Mutating an antibody Fv against a Nocardia acyl carrier protein

The target was an acyl carrier protein from Nocardia: MSIVRDLLAEITRMPDFVSEVNSSENLVFAGVNSGDLIRLIAEIEKRYRTAIPADRVETLATISDFEALIVSLEKGHDSQCG

The starting Fv, with heavy (HC) and light (LC) chains each numbered sequentially, was: VH: QVQLVQSGAEVKKPGSSVKVSCKASGGTYSNNIISWVRQAPGQGLEWMGWINTRRGRTNYAQKFQGRVIITADESSNTAYMELNSLKSEDTAVYYCAKLIISLVYLGSVITLVINVIWGQGTMVTVSS VL: DIVLTQTPLSLPVSLGDQASISCRSSQSLQNSGGYTYLHWYLQKPGQSPKLLIYKTSNRQSGVPDRFSGSGSGTDFTLKISRVEAEDLGVYFCSQLLHNGPETFGAGTKLELK

Predicted complex (target, then binder):
């Protein structure tokens, strides 16, 4: 499930760019501005009704990092659709 | 605290190659960009390229394309810069630098913090 | 390619003076999100460069508040309100837009009169 890419495409308004970014690339270095990353964090917090701890936020740099975050949030939250 | 330690000084003949190492220690970030920058005696700073050490993806300055090879060994946290076909004009101090980009809470606000940590430099002298 | 032009190249001062160093870019350094990736370094003799200011005006941890950065677009300034002996050396501006080449100004040597 690529909710991270869907959210990023919506936030950045650059769906073609987001589809081409490698999941292991640092997003700021790849061209995503920090405001959009901060909005991504806020959208994840909103969707999962949680606050992401500060030490966890500091580790979020790549699409893969955000995907791993979401996996961990879904483990603590019963997924209704699989 | 991130520290970068580079290999020792080298004296090389024209036409040979040099490989400089840069070992990173400390830090817990996912940030994996290592840049290589050189400084000829009495001159300014000249960017050579960078590597994403997690993927091995590189970008080389056009001036060095075809002569420079930047690599990384993730298991030892070490990046390497190899410069081939050395000329006397390549005499310089060679630096590695790690770009650290973090999202950090400052109070209740998430802020982008950038740091760049430099190695101590490696003198490479090219003379006949 | 982006060219950074620093002025002056040499800045003689007395301790306690104010100092001002200019960096001018050949192209705007402001990206589509409004961020400006202009940085300032100090290099003391025999040492590696040390980051002082990132993103135009942000002081790196441990940098005294007598250092300040400002500017936008193509024109940027580093100011030192009261020069101390430990501030002497060569100051470089640099830019690194995302995924692109990094470039540096030629440097400004801050030295005693």
């Amino acid at each position: 499930m690529s909710i991270v890419r869907d959210l990023l495409a919506e936030i950045t308004r650059m769906p073609d760019f987001v589809s081409e970014v490698n999941s292991s690339e640092n997003l700021v270095f790849a061209g995503v501005n920090s405001g959009d990353l901060i909005r991504l964090i806020a959208e994840i917090e909103k969707r999962y009704r949680t606050a992401i701890p500060a030490d966890r936020v500091e580790t979020l740099a790549t699409i893969s990092d955000f995907e791993a975050l979401i996996v961990s949030l879904e483990k603590g939250h019963d997924s209704q659709c699989g | 605290q991130v520290q970068l330690v580079q290999s020792g000084a080298e004296v090389k003949k024209p036409g040979s190659s040099v490989k400089v190492s840069c070992k990173a220690s400390g830090g817990t970030y996912s940030n994996n960009i290592i840049s290589w920058v050189r400084q000829a005696p009495g001159q300014g700073l000249e960017w050579m390229g960078w590597i994403n050490t997690r993927r091995g993806r590189t970008n080389y300055a056009q001036k060095f394309q075809g002569r420079v090879i930047i690599t990384a060994d993730e298991s030892s946290n070490t990046a390497y810069m190899e410069l081939n076909s050395l000329k006397s004009e390549d005499t310089a101090v060679y630096y590695c630098a790690k770009l650290i980009i973090s999202l950090v809470y400052l109070g209740s606000v998430i802020t982008l913090v950038i740091n760049v940590i430099w190695g101590q430099g490696t003198m490479v002298t090219v003379s006949s | 390619d982006i060219v950074l032009t620093q002025t002056p190249l040499s800045l003689p001062v007395s301790l306690g003076d104010q100092a001002s160093i200019s960096c001018r870019s050949s192209q705007s350094l402001q990206n589509s999100g409004g961020y400006t990736y202009l940085h300032w370094y100090l290099q003391k003799p025999g040492q590696s460069p040390k980051l002082l200011i990132y993103k135009t005006s942000n002081r790196q941890s441990g940098v005294p508040d007598r250092f300040s950065g400002s500017g936008s677009g193509t024109d940027f300034t580093l100011k030192i309100s009261r020069v101390e002996a430990e501030d002497l050396g060569v100051y470089f501006c640099s830019q690194l837009l995302h995924n692109g080449p990094e470039t540096f100004g030629a440097g400004t040597k801050l030295e005693l009169k």

Nothing was assayed, so every structure and every effect on binding below is a model's prediction.

Round 1 changed HC Val109 to Thr and LC Pro101 to Glu, both CDR3 positions without lasting target contact. Afterward, the predicted affinity was lower, and the starting Fv remained the working design. Neither new residue engaged the target, but HC Ile110 lost target Val57, and LC His98 lost target Phe29 and Ala30, suggesting an indirect effect on loop shape.

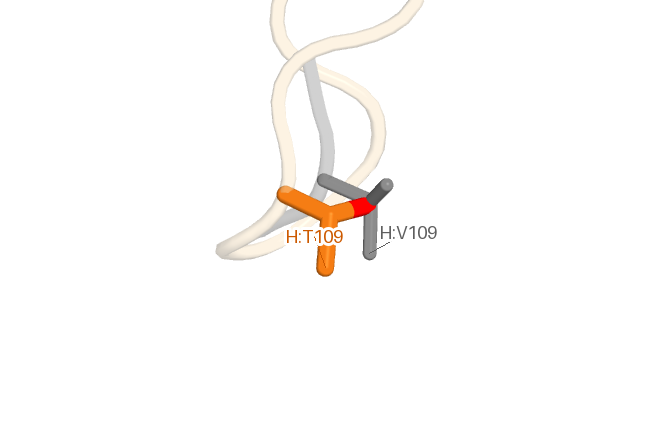
HC Val109 to Thr, old side chain gray and new orange, with no target residue (blue in other close-ups) near enough to draw. Throughout, dashed lines are the polar contacts of just the one model drawn; the text follows the consensus of the predictions, so the two can differ.

Round 2 changed HC Ser102, which had no regular partner, to Gln. Predicted binding improved, and the mutation was kept. The glutamine hydrogen-bonded to the backbone of target Glu58, and neighboring HC Ile101 gained contact with target Phe29. The longer side chain probably spanned a gap that serine could not.

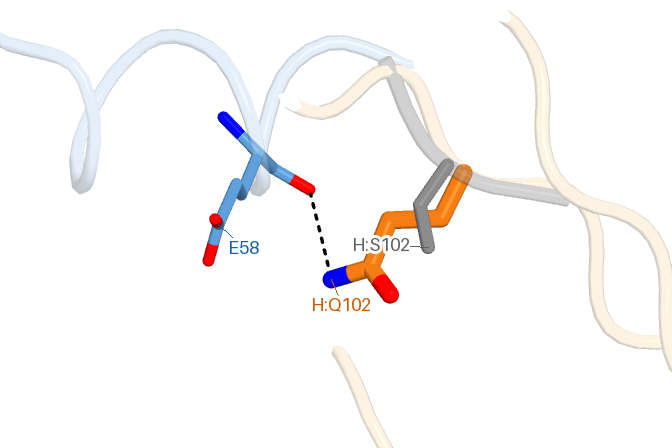
HC Ser102 to Gln, with target Glu58.

Round 3 changed HC Ile110 to Lys, where CDR-H3 lay against target Ile38, Ile41 and Val57. In this binder, the mutation was predicted to impair binding severely, and it was dropped. Lysine still met both isoleucines but lost target Val57, and the HC Gln102 hydrogen bond disappeared. Placing a charge on this hydrophobic surface was likely costly.

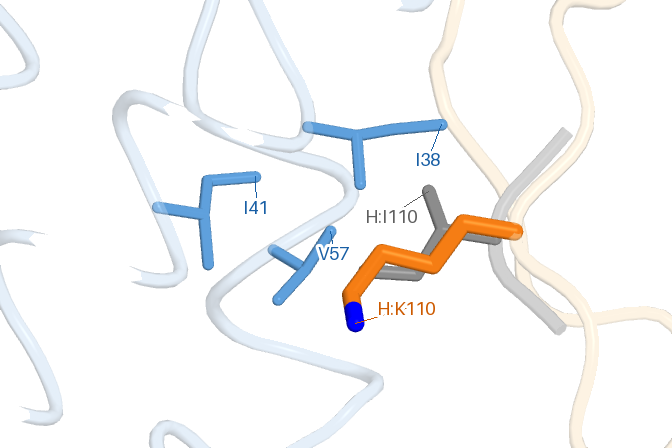
HC Ile110 to Lys, with target Ile38, Ile41 and Val57.

Round 4 combined HC Arg54 to Ser with HC Ile101 to Ser. The arginine had touched target Ser24, and the isoleucine target Asn26, Val28 and Phe29. This form was predicted to perform far worse than the working design. Both serines only grazed those partners, the pose shifted, and LC Asn99 lost its backbone hydrogen bond to target Phe29. Lost packing was a plausible cause, though the two effects could not be separated.

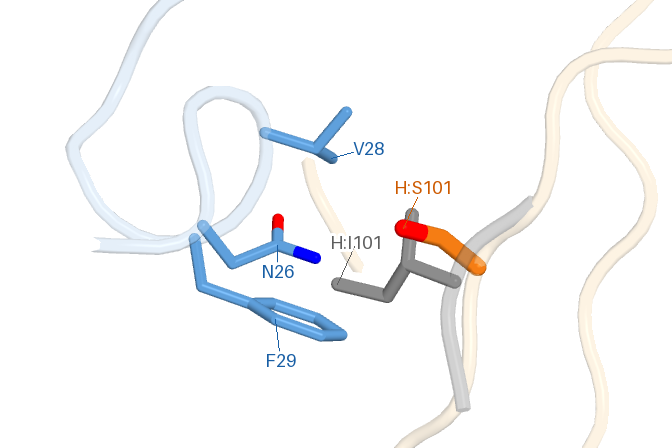
HC Ile101 to Ser, with target Asn26, Val28 and Phe29.

Round 5 changed LC His98, which rested on target Ala30 and Gly31, to Glu. The mutation appeared detrimental to modelled binding and was rejected. Glutamate only skimmed the target from Val28 to Gly31, so it may have given up the ring's packing for little in return.

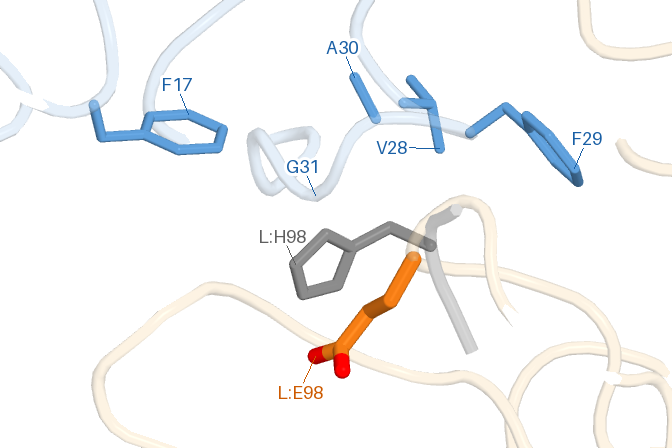
LC His98 to Glu, with target Phe17, Val28, Phe29, Ala30 and Gly31.

Round 6 changed HC Tyr29, a CDR-H1 residue with no persistent target contact, to Arg. The predicted affinity was about the same, and tyrosine stayed. Arginine found no partner either, which probably explained the indifference.

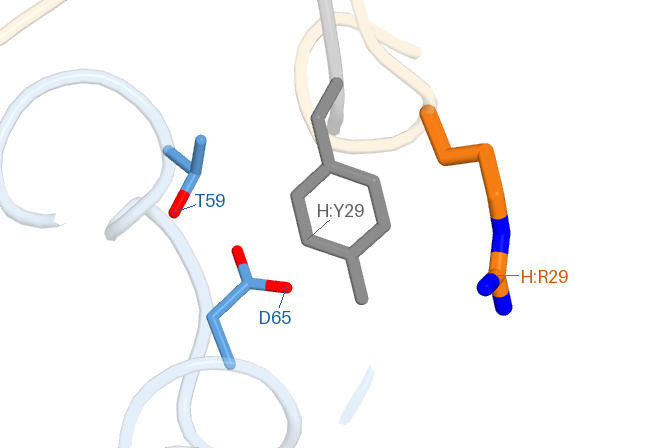
HC Tyr29 to Arg, with target Thr59 and Asp65.

Round 7 changed LC Tyr37 to Ala in CDR-L1, where the ring had no consistent hold on the target. The mutation had essentially no effect on predicted binding and was not adopted. Alanine was equally unengaged, suggesting that the tyrosine had contributed little.

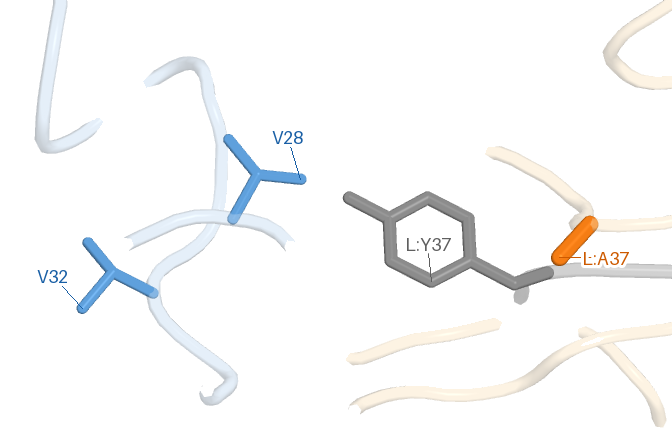
LC Tyr37 to Ala, with target Val28 and Val32.

Round 8 paired HC Arg55 to Asn with LC Tyr37 to Phe. The arginine had touched target Asn22 and formed a salt bridge with target Glu25, while the tyrosine had no partner. This form performed better in the model and became the working design. HC Asn55 hydrogen-bonded to target Asn22 and Ser24, HC Asn52 gained a hydrogen bond to target Glu25, and LC Phe37 settled against target Val28. A short amide plausibly suited the polar loop, and a ring without its hydroxyl the valine, but neither mutation was tested alone.

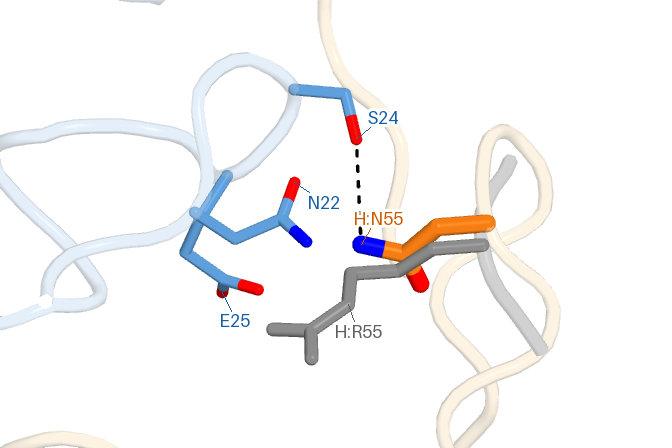
HC Arg55 to Asn, with target Asn22, Ser24 and Glu25.

Round 9 changed HC Tyr105 to Arg and LC His98 to Glu. The tyrosine had rested on target Ala54, and the histidine by now only brushed target Phe29. The pair appeared strongly detrimental to predicted binding and was discarded. Yet arginine formed a salt bridge with target Glu45, hydrogen-bonded to the backbone of target Ile52 and lay against target Ala54 and Val57, while glutamate engaged target Val28 and Ser34. Despite some losses elsewhere, the contacts did not explain the drop. Glutamate was the likelier cause, having already hurt on its own.

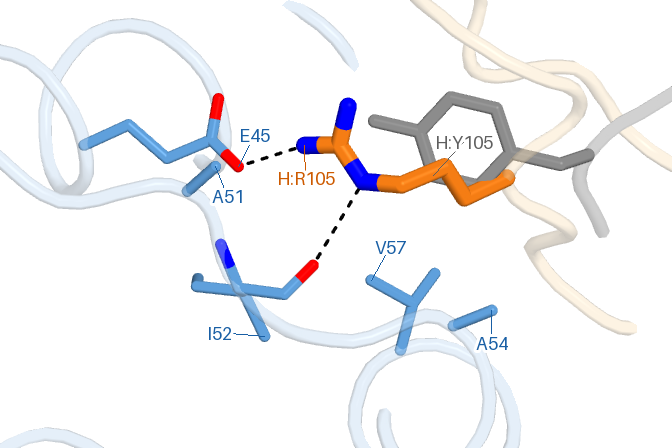
HC Tyr105 to Arg, with target Glu45, Ile52, Ala54 and Val57.

Round 10 changed HC Arg54, the CDR-H2 residue against target Ser24, to Phe. The predicted affinity was lower, so arginine stayed. The ring covered target Asn22, Ser24 and Glu25, and in a shifted pose HC Asn31 gained hydrogen bonds to that loop's backbone. However, HC Trp50 lost target Phe29, and HC Asn32 and HC Asn52 lost hydrogen bonds to target Ser24 and Glu25, respectively. In this background, the trade apparently did not pay.

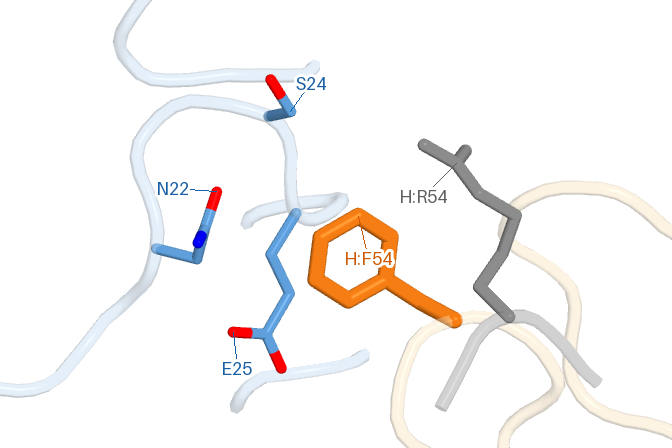
HC Arg54 to Phe, with target Asn22, Ser24 and Glu25 and the old binder overlaid on the new pose.

Round 11 changed LC Gln30, which made no sustained target contact, to Leu. Predicted binding was roughly unchanged, and glutamine was retained. Leucine also stayed off the target, and although HC Ile110 picked up target Val57, that brought no evident benefit.

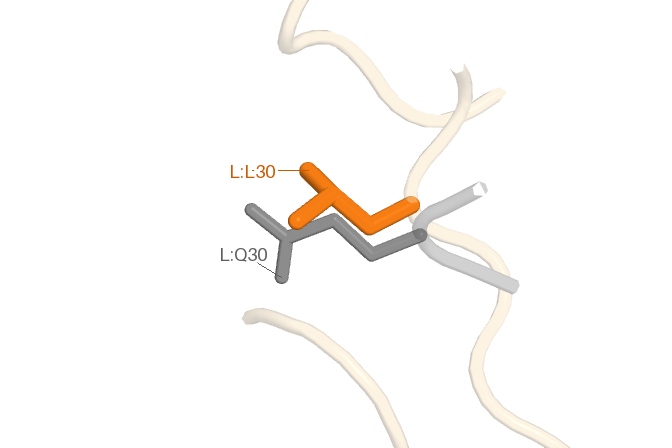
LC Gln30 to Leu, with no target residue near enough to show.

Round 12 changed HC Arg57 to His and HC Ile110 to Trp. The arginine had formed a salt bridge with target Glu25, and the isoleucine had touched target Ile38 and Ile41. Together, the mutations greatly impaired predicted binding and were dropped. Histidine had no stable contact, while tryptophan lay on target Ile38, Ala54 and Val57 but missed Ile41, and HC Tyr105 lost target Ala54. The missing salt bridge, crowding by the large ring, or both could have been responsible.

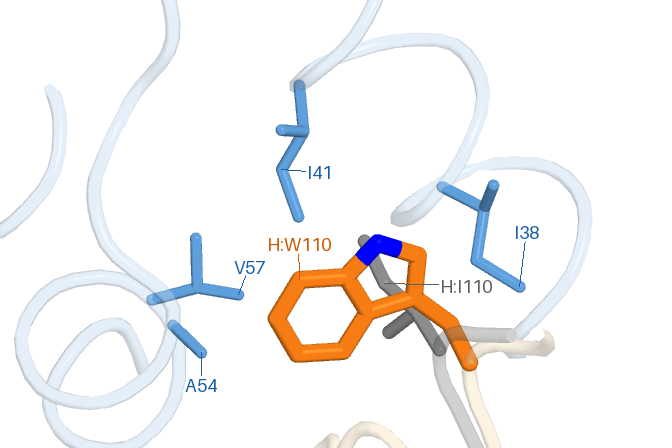
HC Ile110 to Trp, with target Ile38, Ile41, Ala54 and Val57.

Round 13 combined HC Ile33 to Val with LC Gly34 to Asp. The isoleucine had contacted target Phe29, and the glycine had no regular partner. This form was predicted to perform on a par with the working design and did not replace it. Valine kept the contact. Aspartate touched target Asn33 and hydrogen-bonded to the backbone of target Ser34, but LC Tyr35 lost target Asn33, so gains and losses may have cancelled.

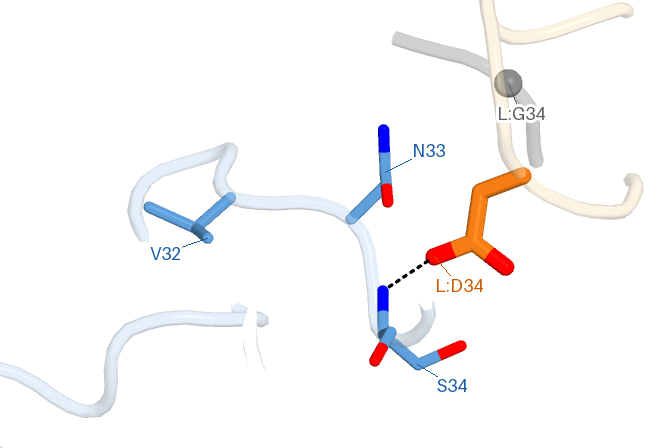
LC Gly34 to Asp, with target Val32, Asn33 and Ser34.

Round 14 changed HC Ile33 to Leu and HC Leu112 to Ile. The first had lain against target Phe29, the second against target Val28 and Ser34. The swaps appeared highly detrimental to computed binding and were rejected. Both residues kept their partners, so the contacts offered no explanation. Side-chain branching may have mattered at one or both sites.

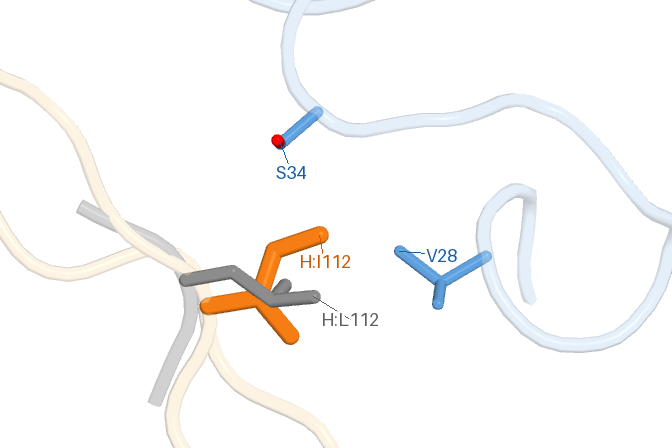
HC Leu112 to Ile, with target Val28 and Ser34.

Round 15 changed HC Ile101, seated against target Asn26, Val28 and Phe29, to Thr. The predicted affinity was much lower, and isoleucine stayed. Threonine hydrogen-bonded to target Asn26 and kept Val28 but lost Phe29, and the backbone bond from LC Asn99 to target Phe29 went too. As with serine, a smaller polar residue seemed a poor substitute for hydrophobic bulk here.

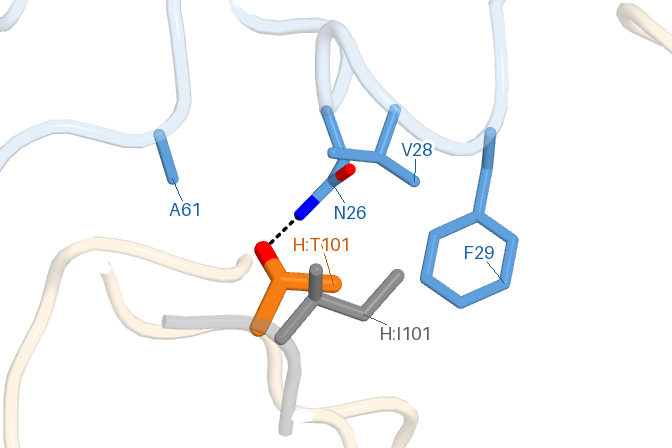
HC Ile101 to Thr, with target Asn26, Val28, Phe29 and Ala61.

Round 16 changed LC Gly33 to Asn and LC Asn99 to Asp. The glycine had grazed target Asn33, while LC Asn99 had touched target Phe29 and shared a backbone hydrogen bond with it. Predicted binding was about unchanged, and neither mutation was kept. The new asparagine rested on target Asn33. Aspartate, despite the like charge of nearby target Glu25, preserved the hold on target Phe29, probably because a bond between backbones needs no particular side chain.

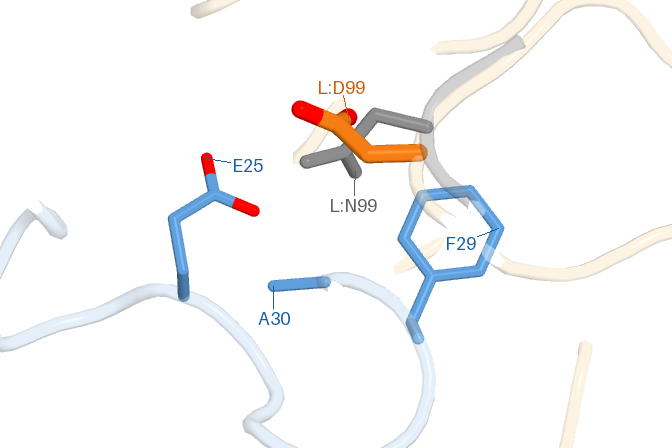
LC Asn99 to Asp, with target Glu25, Phe29 and Ala30.

Round 17 changed HC Gln102 back to Ser and HC Leu112 to Ser. The glutamine had bonded to the backbone of target Glu58, and the leucine had touched target Val28 and Ser34. The pair was predicted to impair binding severely and was discarded. The model could not place this variant reliably, so no new contacts could be read. Undoing round 2 probably contributed, and losing the leucine's bulk may have too.

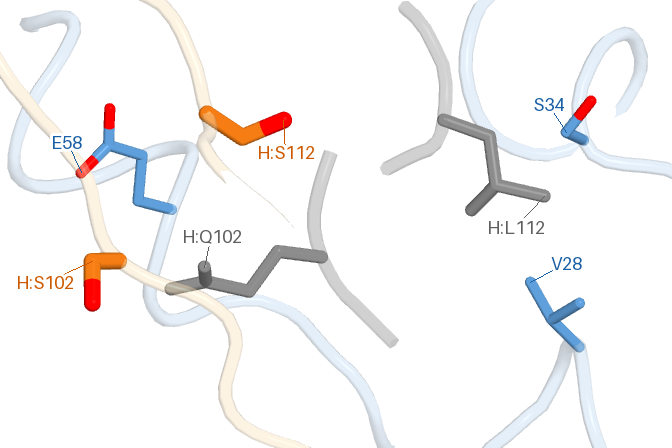
HC Leu112 to Ser and HC Gln102 to Ser, overlaid on the earlier pose, with target Val28, Ser34 and Glu58.

Round 18 paired HC Arg54 to Phe with HC Tyr105 to Arg, replacing residues that had touched target Ser24 and Ala54, respectively. This form was predicted to perform better than the working design, and both mutations were kept. The pose shifted, with phenylalanine covering target Asn22, Ser24 and Glu25 and the same surrounding trades as in round 10. Arginine again reached target Glu45, Ala54, Val57 and the Ile52 backbone. Since phenylalanine alone had hurt, the arginine's salt bridge and hydrogen bond plausibly tipped the balance, though whether it needed the phenylalanine was not tested.

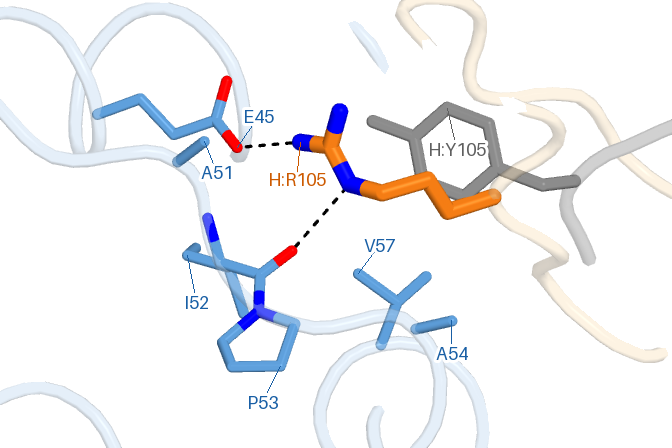
HC Tyr105 to Arg, with target Glu45, Ile52, Ala54 and Val57.

That variant was the best overall and was predicted to bind far better than the start. It carried HC Arg54 to Phe, HC Arg55 to Asn, HC Ser102 to Gln, HC Tyr105 to Arg and LC Tyr37 to Phe: VH: QVQLVQSGAEVKKPGSSVKVSCKASGGTYSNNIISWVRQAPGQGLEWMGWINTFNGRTNYAQKFQGRVIITADESSNTAYMELNSLKSEDTAVYYCAKLIIQLVRLGSVITLVINVIWGQGTMVTVSS VL: DIVLTQTPLSLPVSLGDQASISCRSSQSLQNSGGYTFLHWYLQKPGQSPKLLIYKTSNRQSGVPDRFSGSGSGTDFTLKISRVEAEDLGVYFCSQLLHNGPETFGAGTKLELK

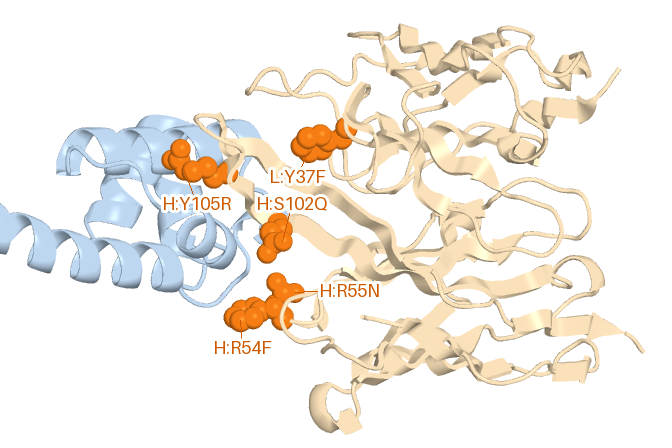
The final complex, with the target pale blue, the binder pale orange and the mutated side chains as orange spheres.

The predictions favored a mainly HC interface with a hydrophobic center. HC Ile33, Leu99 and Ile101 gathered around target Phe29, HC Leu103 and Ile110 together covered target Leu37, Ile41, Val57 and Leu60, and HC Leu112 met target Ser34. Around those aliphatic residues, the model preferred polar side chains of suitable reach: HC Gln102 for the backbone of target Glu58, and HC Arg105 for target Glu45. HC Asn31, Phe54 and Asn55 held the target loop from Asn22 to Asn26. HC Arg105 was favored only in a pair with HC Phe54, and HC Asn55 in a pair with LC Phe37, so each pair is best carried together.

The predictions argued against small polar residues at HC 101, lysine at HC 110, glutamate at LC 98 and HC Phe54 on its own. Paired mutations also cast doubt on tryptophan at HC 110, histidine at HC 57, leucine at HC 33 and replacing HC Leu112. New polar contacts seemed to pay only when the hydrophobic center stayed largely intact.